Mutating a minibinder against peptide deformylase

The starting design is a 79-residue helical minibinder modelled against peptide deformylase, the enzyme that removes the formyl group from newly made proteins.

Target: MTIRAVLRMGDARLWKTAEPVSHYLSDQGRGDALRSLLQDMRDTMQATGGVGIAAPQIGVGLRVVIFGVPQADPQTGQTQADTAQAEPKSANPRYPDADAVPETVLINPVITPLNDKMEDGWEGCLSLPGLRGLVPRFLYIRYQGYDEYGALIDRTVSGFHARVVQHECDHLDGILYPMRIRDMTQFGYAAELFPDKNFPDE

Starting binder: SRNLSTEELREAFNAMDDDELEKLDAFIEEMKENGYYKLTEEELEEKALEALGLSPDDPYADAVVDLARNTQADLKAMQ

Computed backbone of the complex, before any changes:
Amino acid sequence: MTIRAVLRMGDARLWKTAEPVSHYLSDQGRGDALRSLLQDMRDTMQATGGVGIAAPQIGVGLRVVIFGVPQADPQTGQTQADTAQAEPKSANPRYPDADAVPETVLINPVITPLNDKMEDGWEGCLSLPGLRGLVPRFLYIRYQGYDEYGALIDRTVSGFHARVVQHECDHLDGILYPMRIRDMTQFGYAAELFPDKNFPDE
Amino acid sequence: SRNLSTEELREAFNAMDDDELEKLDAFIEEMKENGYYKLTEEELEEKALEALGLSPDDPYADAVVDLARNTQADLKAMQ
Repeated sequence: MTIRAVLRMGDARLWKTAEPVSHYLSDQGRGDALRSLLQDMRDTMQATGGVGIAAPQIGVGLRVVIFGVPQADPQTGQTQADTAQAEPKSANPRYPDADAVPETVLINPVITPLNDKMEDGWEGCLSLPGLRGLVPRFLYIRYQGYDEYGALIDRTVSGFHARVVQHECDHLDGILYPMRIRDMTQFGYAAELFPDKNFPDE
Repeated sequence: SRNLSTEELREAFNAMDDDELEKLDAFIEEMKENGYYKLTEEELEEKALEALGLSPDDPYADAVVDLARNTQADLKAMQ
């Protein structure tokens, strides 16, 4: 287990365009660097409680992201009497109302917005600890890329899943979420923006 | 099932009006809240098209079904 230091906004490496991955875990003898990187990214993401991480955030300029939001445990014995009432969506205490997103390693991604419809949503980032900002993202996207073994990933998604992918992939192009905020009065410390909420320390 | 090109998906999503997109969003939320990951592919397709008032022959029926299938696969993967 290696927990890497997460680079914070202001580090010049966070503004660079990342390079494509050339060798996957299935590539005989040439995948060891990727294996080490993925382990470091997973360990860092899990230790910080993030919903995603990009390789540039731990100082590696490669086009690799990992994201995932585990589903909260359903209550035993839930009945149909409360069909309009949803269980908590997320087990991540930083994003308790977020949709579940399957854990994914996504390499060399391409994102295509499917129309121009955008939705505002509050985002945080491991590289901007303690802050939140209201960020517009495309609501409907297709994203394509490869898993760690070089197998094709090809998904059409909407909503929070689409938001997470766009957020993480922006890191590969040197883009941090404040660069996309339309109204800078909707950016600041989470404790000040949401004084009635109790988020975990960042 | 038919794989759509990116251009076909963009054409479909650009052709939907706001009311149709609202119905699609509501259906996706319904899927998450009501365990639609348990439906067969045929049952899911029928429910998705019914939610938007589409027939299988409508020009963006395949795109709606594609999003629903991707959502269902995500929900199944989390089980």

Binder helix 1 lies along the target's Thr112 to Asn115 and Arg142. Helix 2 passes target Tyr140 and Asp99, while helix 4 runs from the target strand around Thr156 to the loop at Ala100 to Pro102. All structures here are computed, and every verdict on binding is a prediction from the modelled interface, with nothing measured. Mutations are always in the binder, and each mutant is compared with the parent sequence, the best design up to that point.

The first mutant combines Asn14→Gln and Met78→Leu. Asn14 rests against target Asn115, and Met78 against target Ala100, Val101 and Pro102. The result is a predicted gain, and both mutations enter the parent sequence. The new side chains keep those partners, while binder Leu75 and Ala77 now reach target Pro88 and Pro102. Leucine may seat the end of helix 4 better, but this pair cannot apportion the credit.

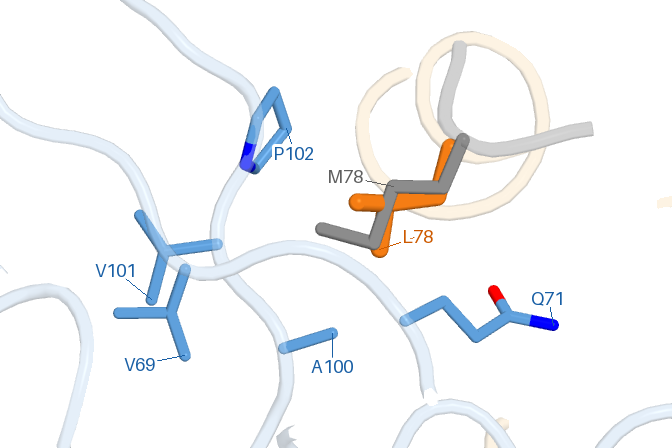
Met78→Leu beside target Ala100, Val101 and Pro102, with the old side chain gray, the new one orange and target residues blue. In every panel, a dashed line is a polar contact in that particular model; some don't hold up in repeat predictions, and the text doesn't count them.

Glu33→Leu replaces a side chain that only grazes target Gln85 and Glu87. Predicted binding is unchanged, and the parent sequence stays. Leucine leans on Glu87, but a charged loop residue probably offers it little useful burial.

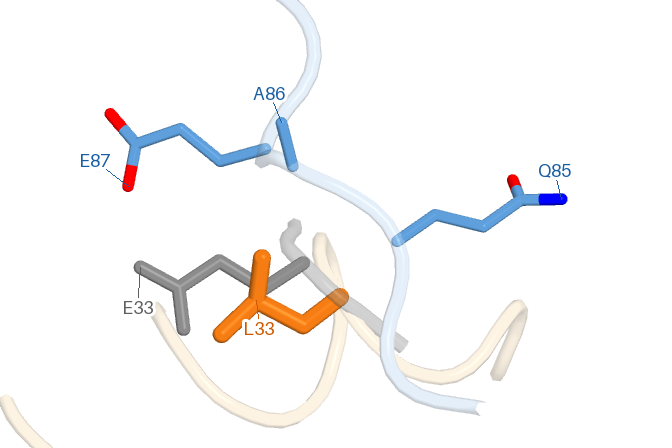
Glu33→Leu near target Gln85, Ala86 and Glu87.

Phe13→Leu alters a helix 1 residue that touches target Leu114, Asn115 and Tyr140 and makes a backbone hydrogen bond with Asn115. This mutant ranks worse. Leucine keeps those contacts, but binder Leu9 loses target Arg142, and Leu24 replaces Leu21 against target Tyr140. The smaller side chain seems to make its neighbors repack.

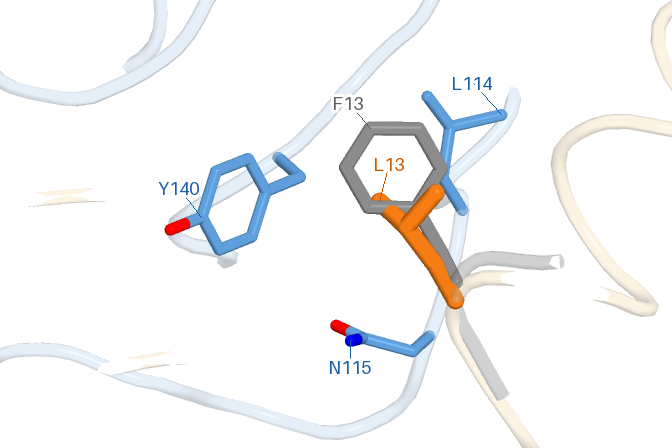
Phe13→Leu among target Leu114, Asn115 and Tyr140.

In helix 4, Asn70→Val changes a residue that lies on target Arg155 and Thr156 and hydrogen-bonds to the Thr156 backbone. Predicted affinity is lower. Valine retains only Arg155, so the likely cost is the polar link to the strand, which its side chain cannot make.

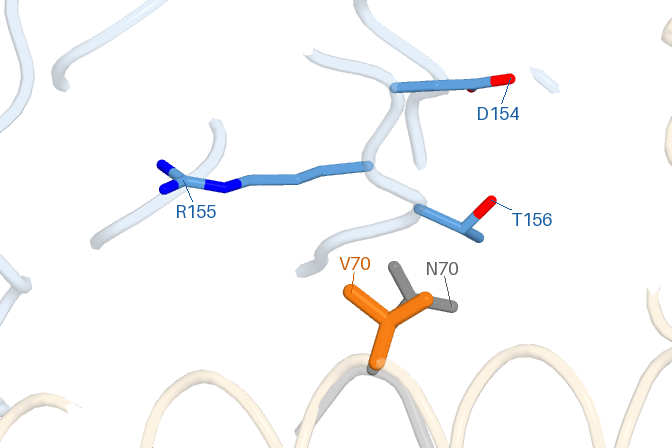
Asn70→Val beside target Asp154, Arg155 and Thr156.

Leu78→His revisits the contact with target Ala100, Val101 and Pro102. It is disfavored by the calculation. Histidine actually reaches further, adding target Pro70 and Gln71 and a hydrogen bond to the Val101 backbone, but binder Lys32 and Leu75 lose target Pro88. A polar ring may suit this largely nonpolar patch less well than leucine.

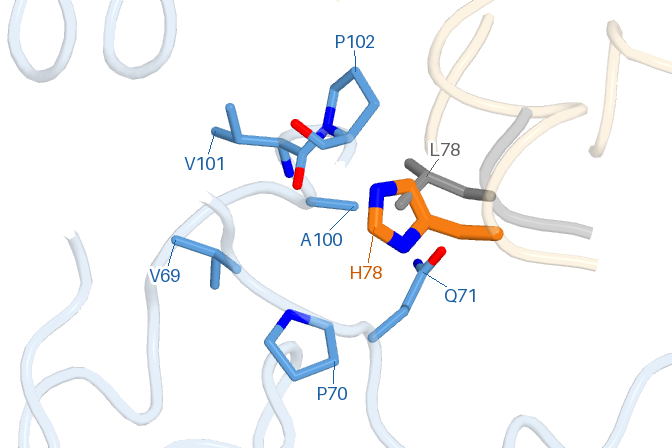
Leu78→His with target Pro70, Gln71 and Ala100 to Pro102.

Phe13→Ala strips away the ring that touches target Leu114, Asn115 and Tyr140. The predicted loss is large. No reliable pose emerges, so there are no contacts to read, though the ring presumably helps fix the binder's placement.

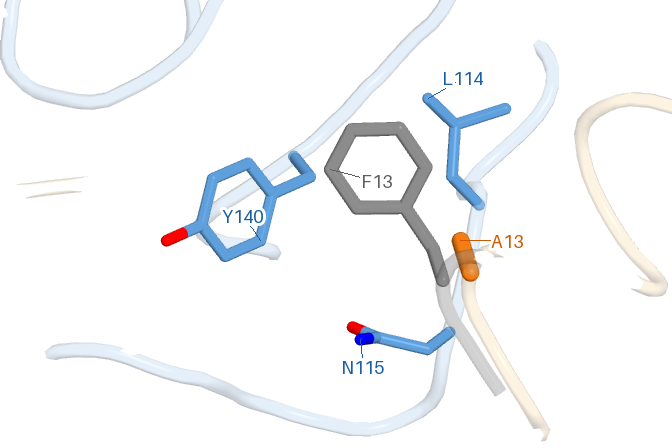
Phe13→Ala with target Leu114, Asn115 and Tyr140.

Phe13→Met offers the same site a long, flexible side chain. Predicted binding is sharply reduced. Methionine touches target Leu114 and Tyr140 but loses both the packing and the hydrogen bond with Asn115. Binder Leu21 also leaves Tyr140, and Asp66 loses its bond to target Thr156. Hydrophobicity without the ring's shape appears insufficient.

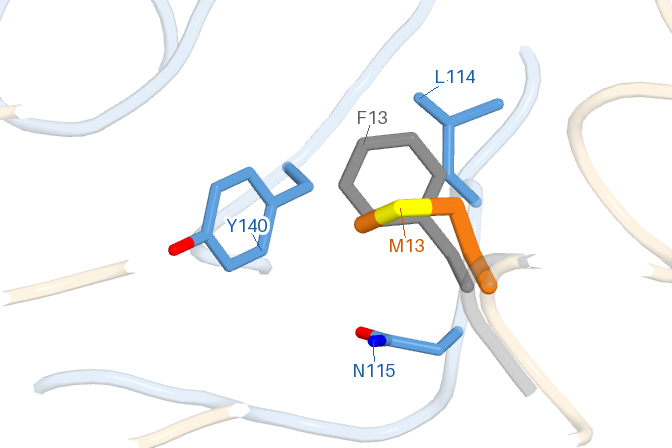
Phe13→Met against target Leu114, Asn115 and Tyr140.

Leu67→Met changes the helix 4 residue lying against target Tyr140, Thr156 and Val157. Predicted affinity is higher, and Met67 joins the parent sequence. Methionine keeps Thr156 and Val157 but gives up Tyr140. Its unbranched chain may fit the strand more comfortably, although the contacts alone do not explain the gain.

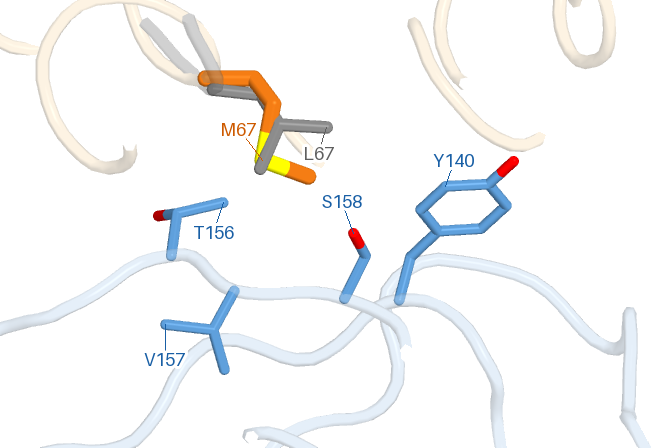
Leu67→Met near target Tyr140 and Thr156 to Ser158.

Phe13→Tyr adds a hydroxyl to the ring seated among target Leu114, Asn115 and Tyr140. The calculation favors it, and Tyr13 is carried forward. The partners and the backbone hydrogen bond are the same as before. Keeping the ring plausibly preserves the fit, but no new interaction accounts for the hydroxyl's benefit.

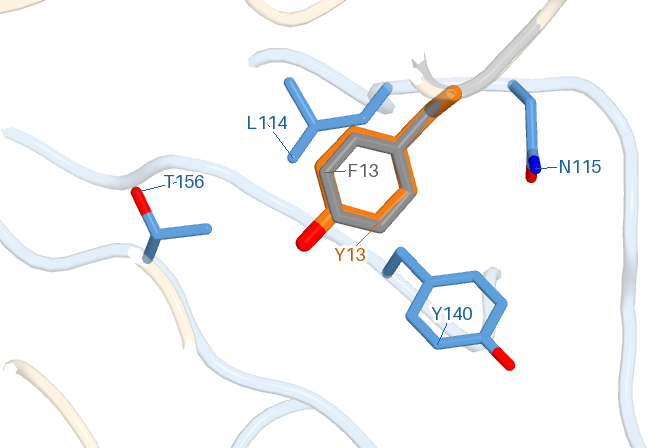
Phe13→Tyr with target Leu114, Asn115, Tyr140 and Thr156.

Leu21→Glu and Leu78→Gln come together, replacing leucines that touch target Tyr140 and the Ala100 to Pro102 loop, respectively. The mutant ranks far worse. Glu21 stays on Tyr140 and gains a hydrogen bond to target Asn115 and a salt bridge to target Lys117. Gln78, however, only skims its loop, and binder Lys32, Asn70 and Ala77 lose packing too. Weakened nonpolar contact probably outweighs the new polar bonds, though neither mutation can be blamed alone.

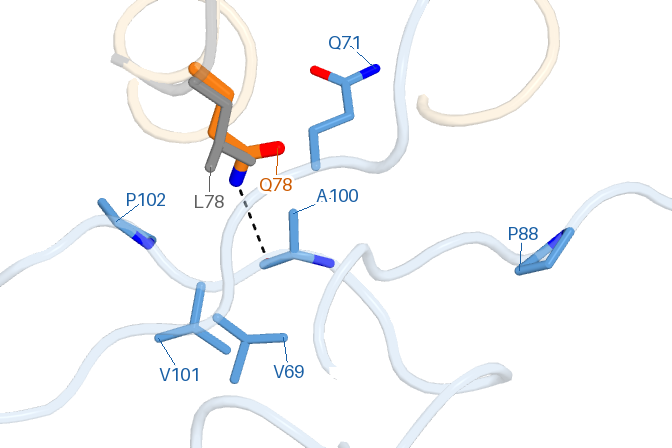
Leu78→Gln near target Pro88, Ala100, Val101 and Pro102.

Asp18→Ser shortens a helix 2 residue that just brushes target Lys117. Predicted affinity is about the same, so Asp18 remains. Serine makes no lasting contact, suggesting that this marginal charge pairing contributes little.

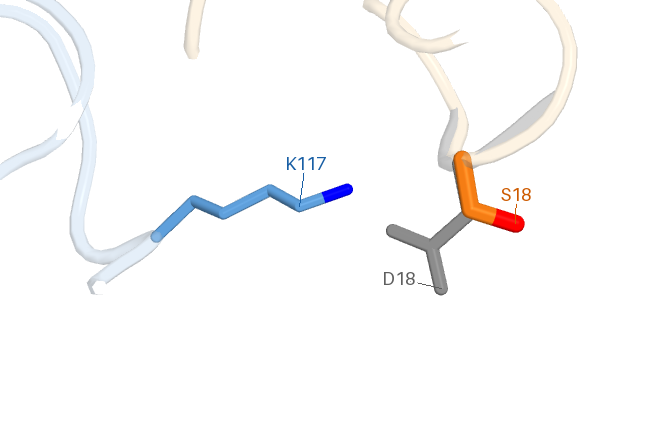
Asp18→Ser near target Lys117.

Asp66→Glu lengthens the helix 4 side chain that hydrogen-bonds to target Thr156. This brings a predicted loss. Glutamate has the same charge but hardly meets Thr156, so the bond probably depends on aspartate's shorter reach.

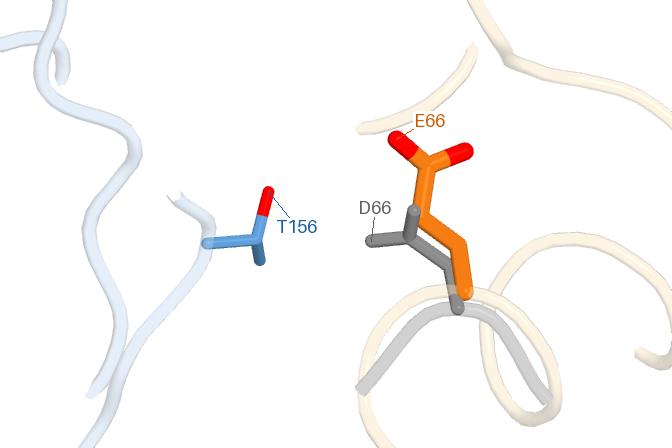
Asp66→Glu beside target Thr156.

Gln14→Asn restores the original residue where glutamine rests on target Asn115. The ranking is essentially level, and Gln14 is kept. Asparagine makes the same contact, which hints that Leu78 supplied the first mutant's predicted gain, although the background has since changed.

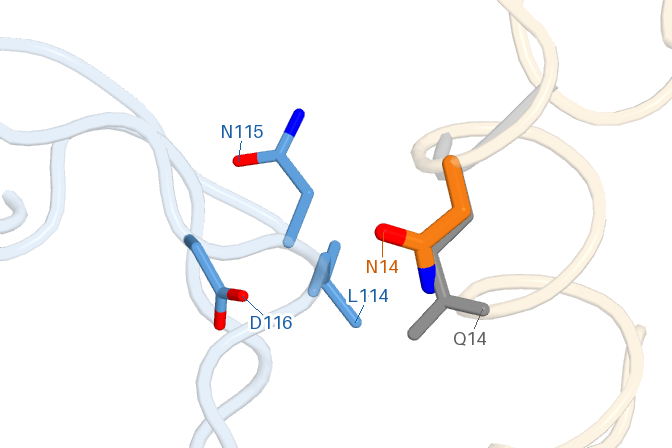
Gln14→Asn alongside target Leu114, Asn115 and Asp116.

Tyr13→Leu exchanges the ring touching target Leu114, Asn115 and Tyr140 for a branched side chain. It is strongly disfavored by the calculation. Leucine loses Tyr140, and the hydrogen bonds from binder Asp25 to target Tyr140 and binder Asp66 to target Thr156 disappear. The ring apparently supports contacts on helices 2 and 4 as well as its own.

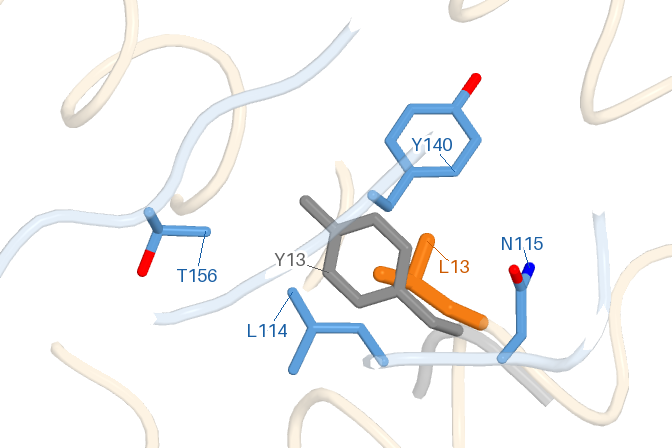
Tyr13→Leu with target Leu114, Asn115, Tyr140 and Thr156.

Arg10→Ile is paired with Glu33→Lys. Arg10 lies on target Thr112 and Leu114, while Glu33 sits against the like charge of target Glu87. Predicted binding is unchanged, and neither is adopted. Isoleucine keeps arginine's partners, and lysine forms a salt bridge with Glu87. That bridge may be worth little in water, or the mutations may offset each other.

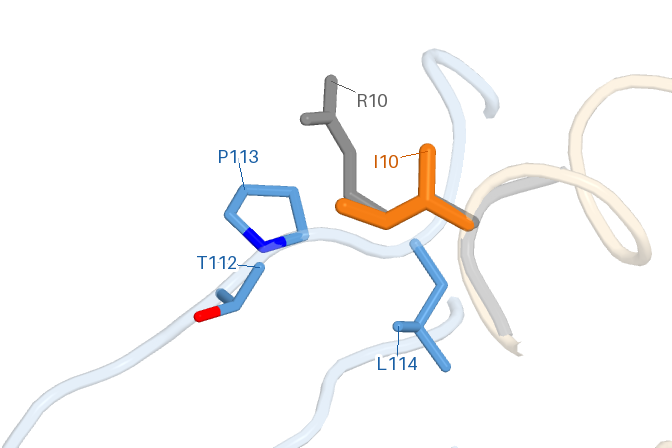
Arg10→Ile over target Thr112, Pro113 and Leu114.

Glu29→Ile and Asn70→Glu replace an acid close to target Asp99 and the amide that contacts target Arg155 and Thr156. The mutant ranks about the same, leaving the parent sequence in place. Ile29 removes the like-charge pairing but finds no steady partner, and binder Arg2 gains a hydrogen bond to Thr156. Unlike valine, Glu70 preserves both the packing and the bond to the Thr156 backbone, which may explain why it is tolerated in this pair.

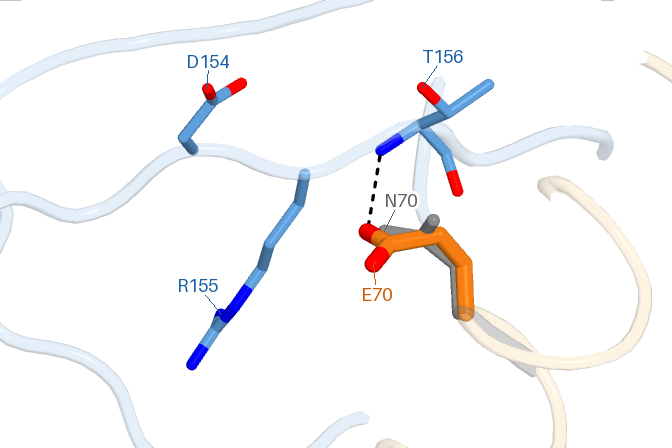
Asn70→Glu beside target Asp154, Arg155 and Thr156.

The best design overall carries Phe13→Tyr, Asn14→Gln, Leu67→Met and Met78→Leu. It ranks far better than the starting design, and its interface is predicted with confidence.

Final binder: SRNLSTEELREAYQAMDDDELEKLDAFIEEMKENGYYKLTEEELEEKALEALGLSPDDPYADAVVDMARNTQADLKALQ

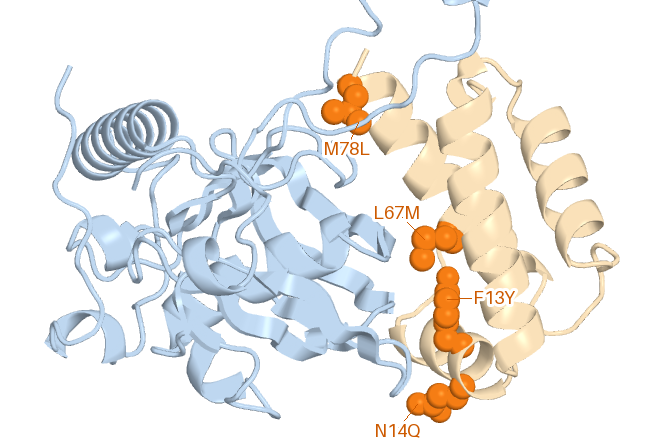
The final complex, with the target pale blue, the binder pale orange and the side chains that differ from the start as orange spheres.

Above all, the predictions favor an aromatic ring at binder position 13, against target Leu114, Asn115 and Tyr140. Tyrosine ranks ahead of phenylalanine, while leucine, methionine and alanine are best avoided. On the target strand around Thr156, they favor a short aspartate at binder position 66, methionine over leucine at 67, and a hydrogen-bonding side chain rather than valine at 70. The target's Ala100 to Pro102 loop appears to prefer leucine at binder position 78 to polar replacements, and keeping binder Leu21 on target Tyr140 is prudent, though it was never changed alone.

Binder positions 10, 14, 18, 29 and 33 look more tolerant, with the caveat that 10 and 29 were changed only in pairs. Extra salt bridges and hydrogen bonds do not reliably raise predicted affinity here, so the calculation favors preserving the aromatic anchor, the nonpolar packing and the existing bonds to target Thr156.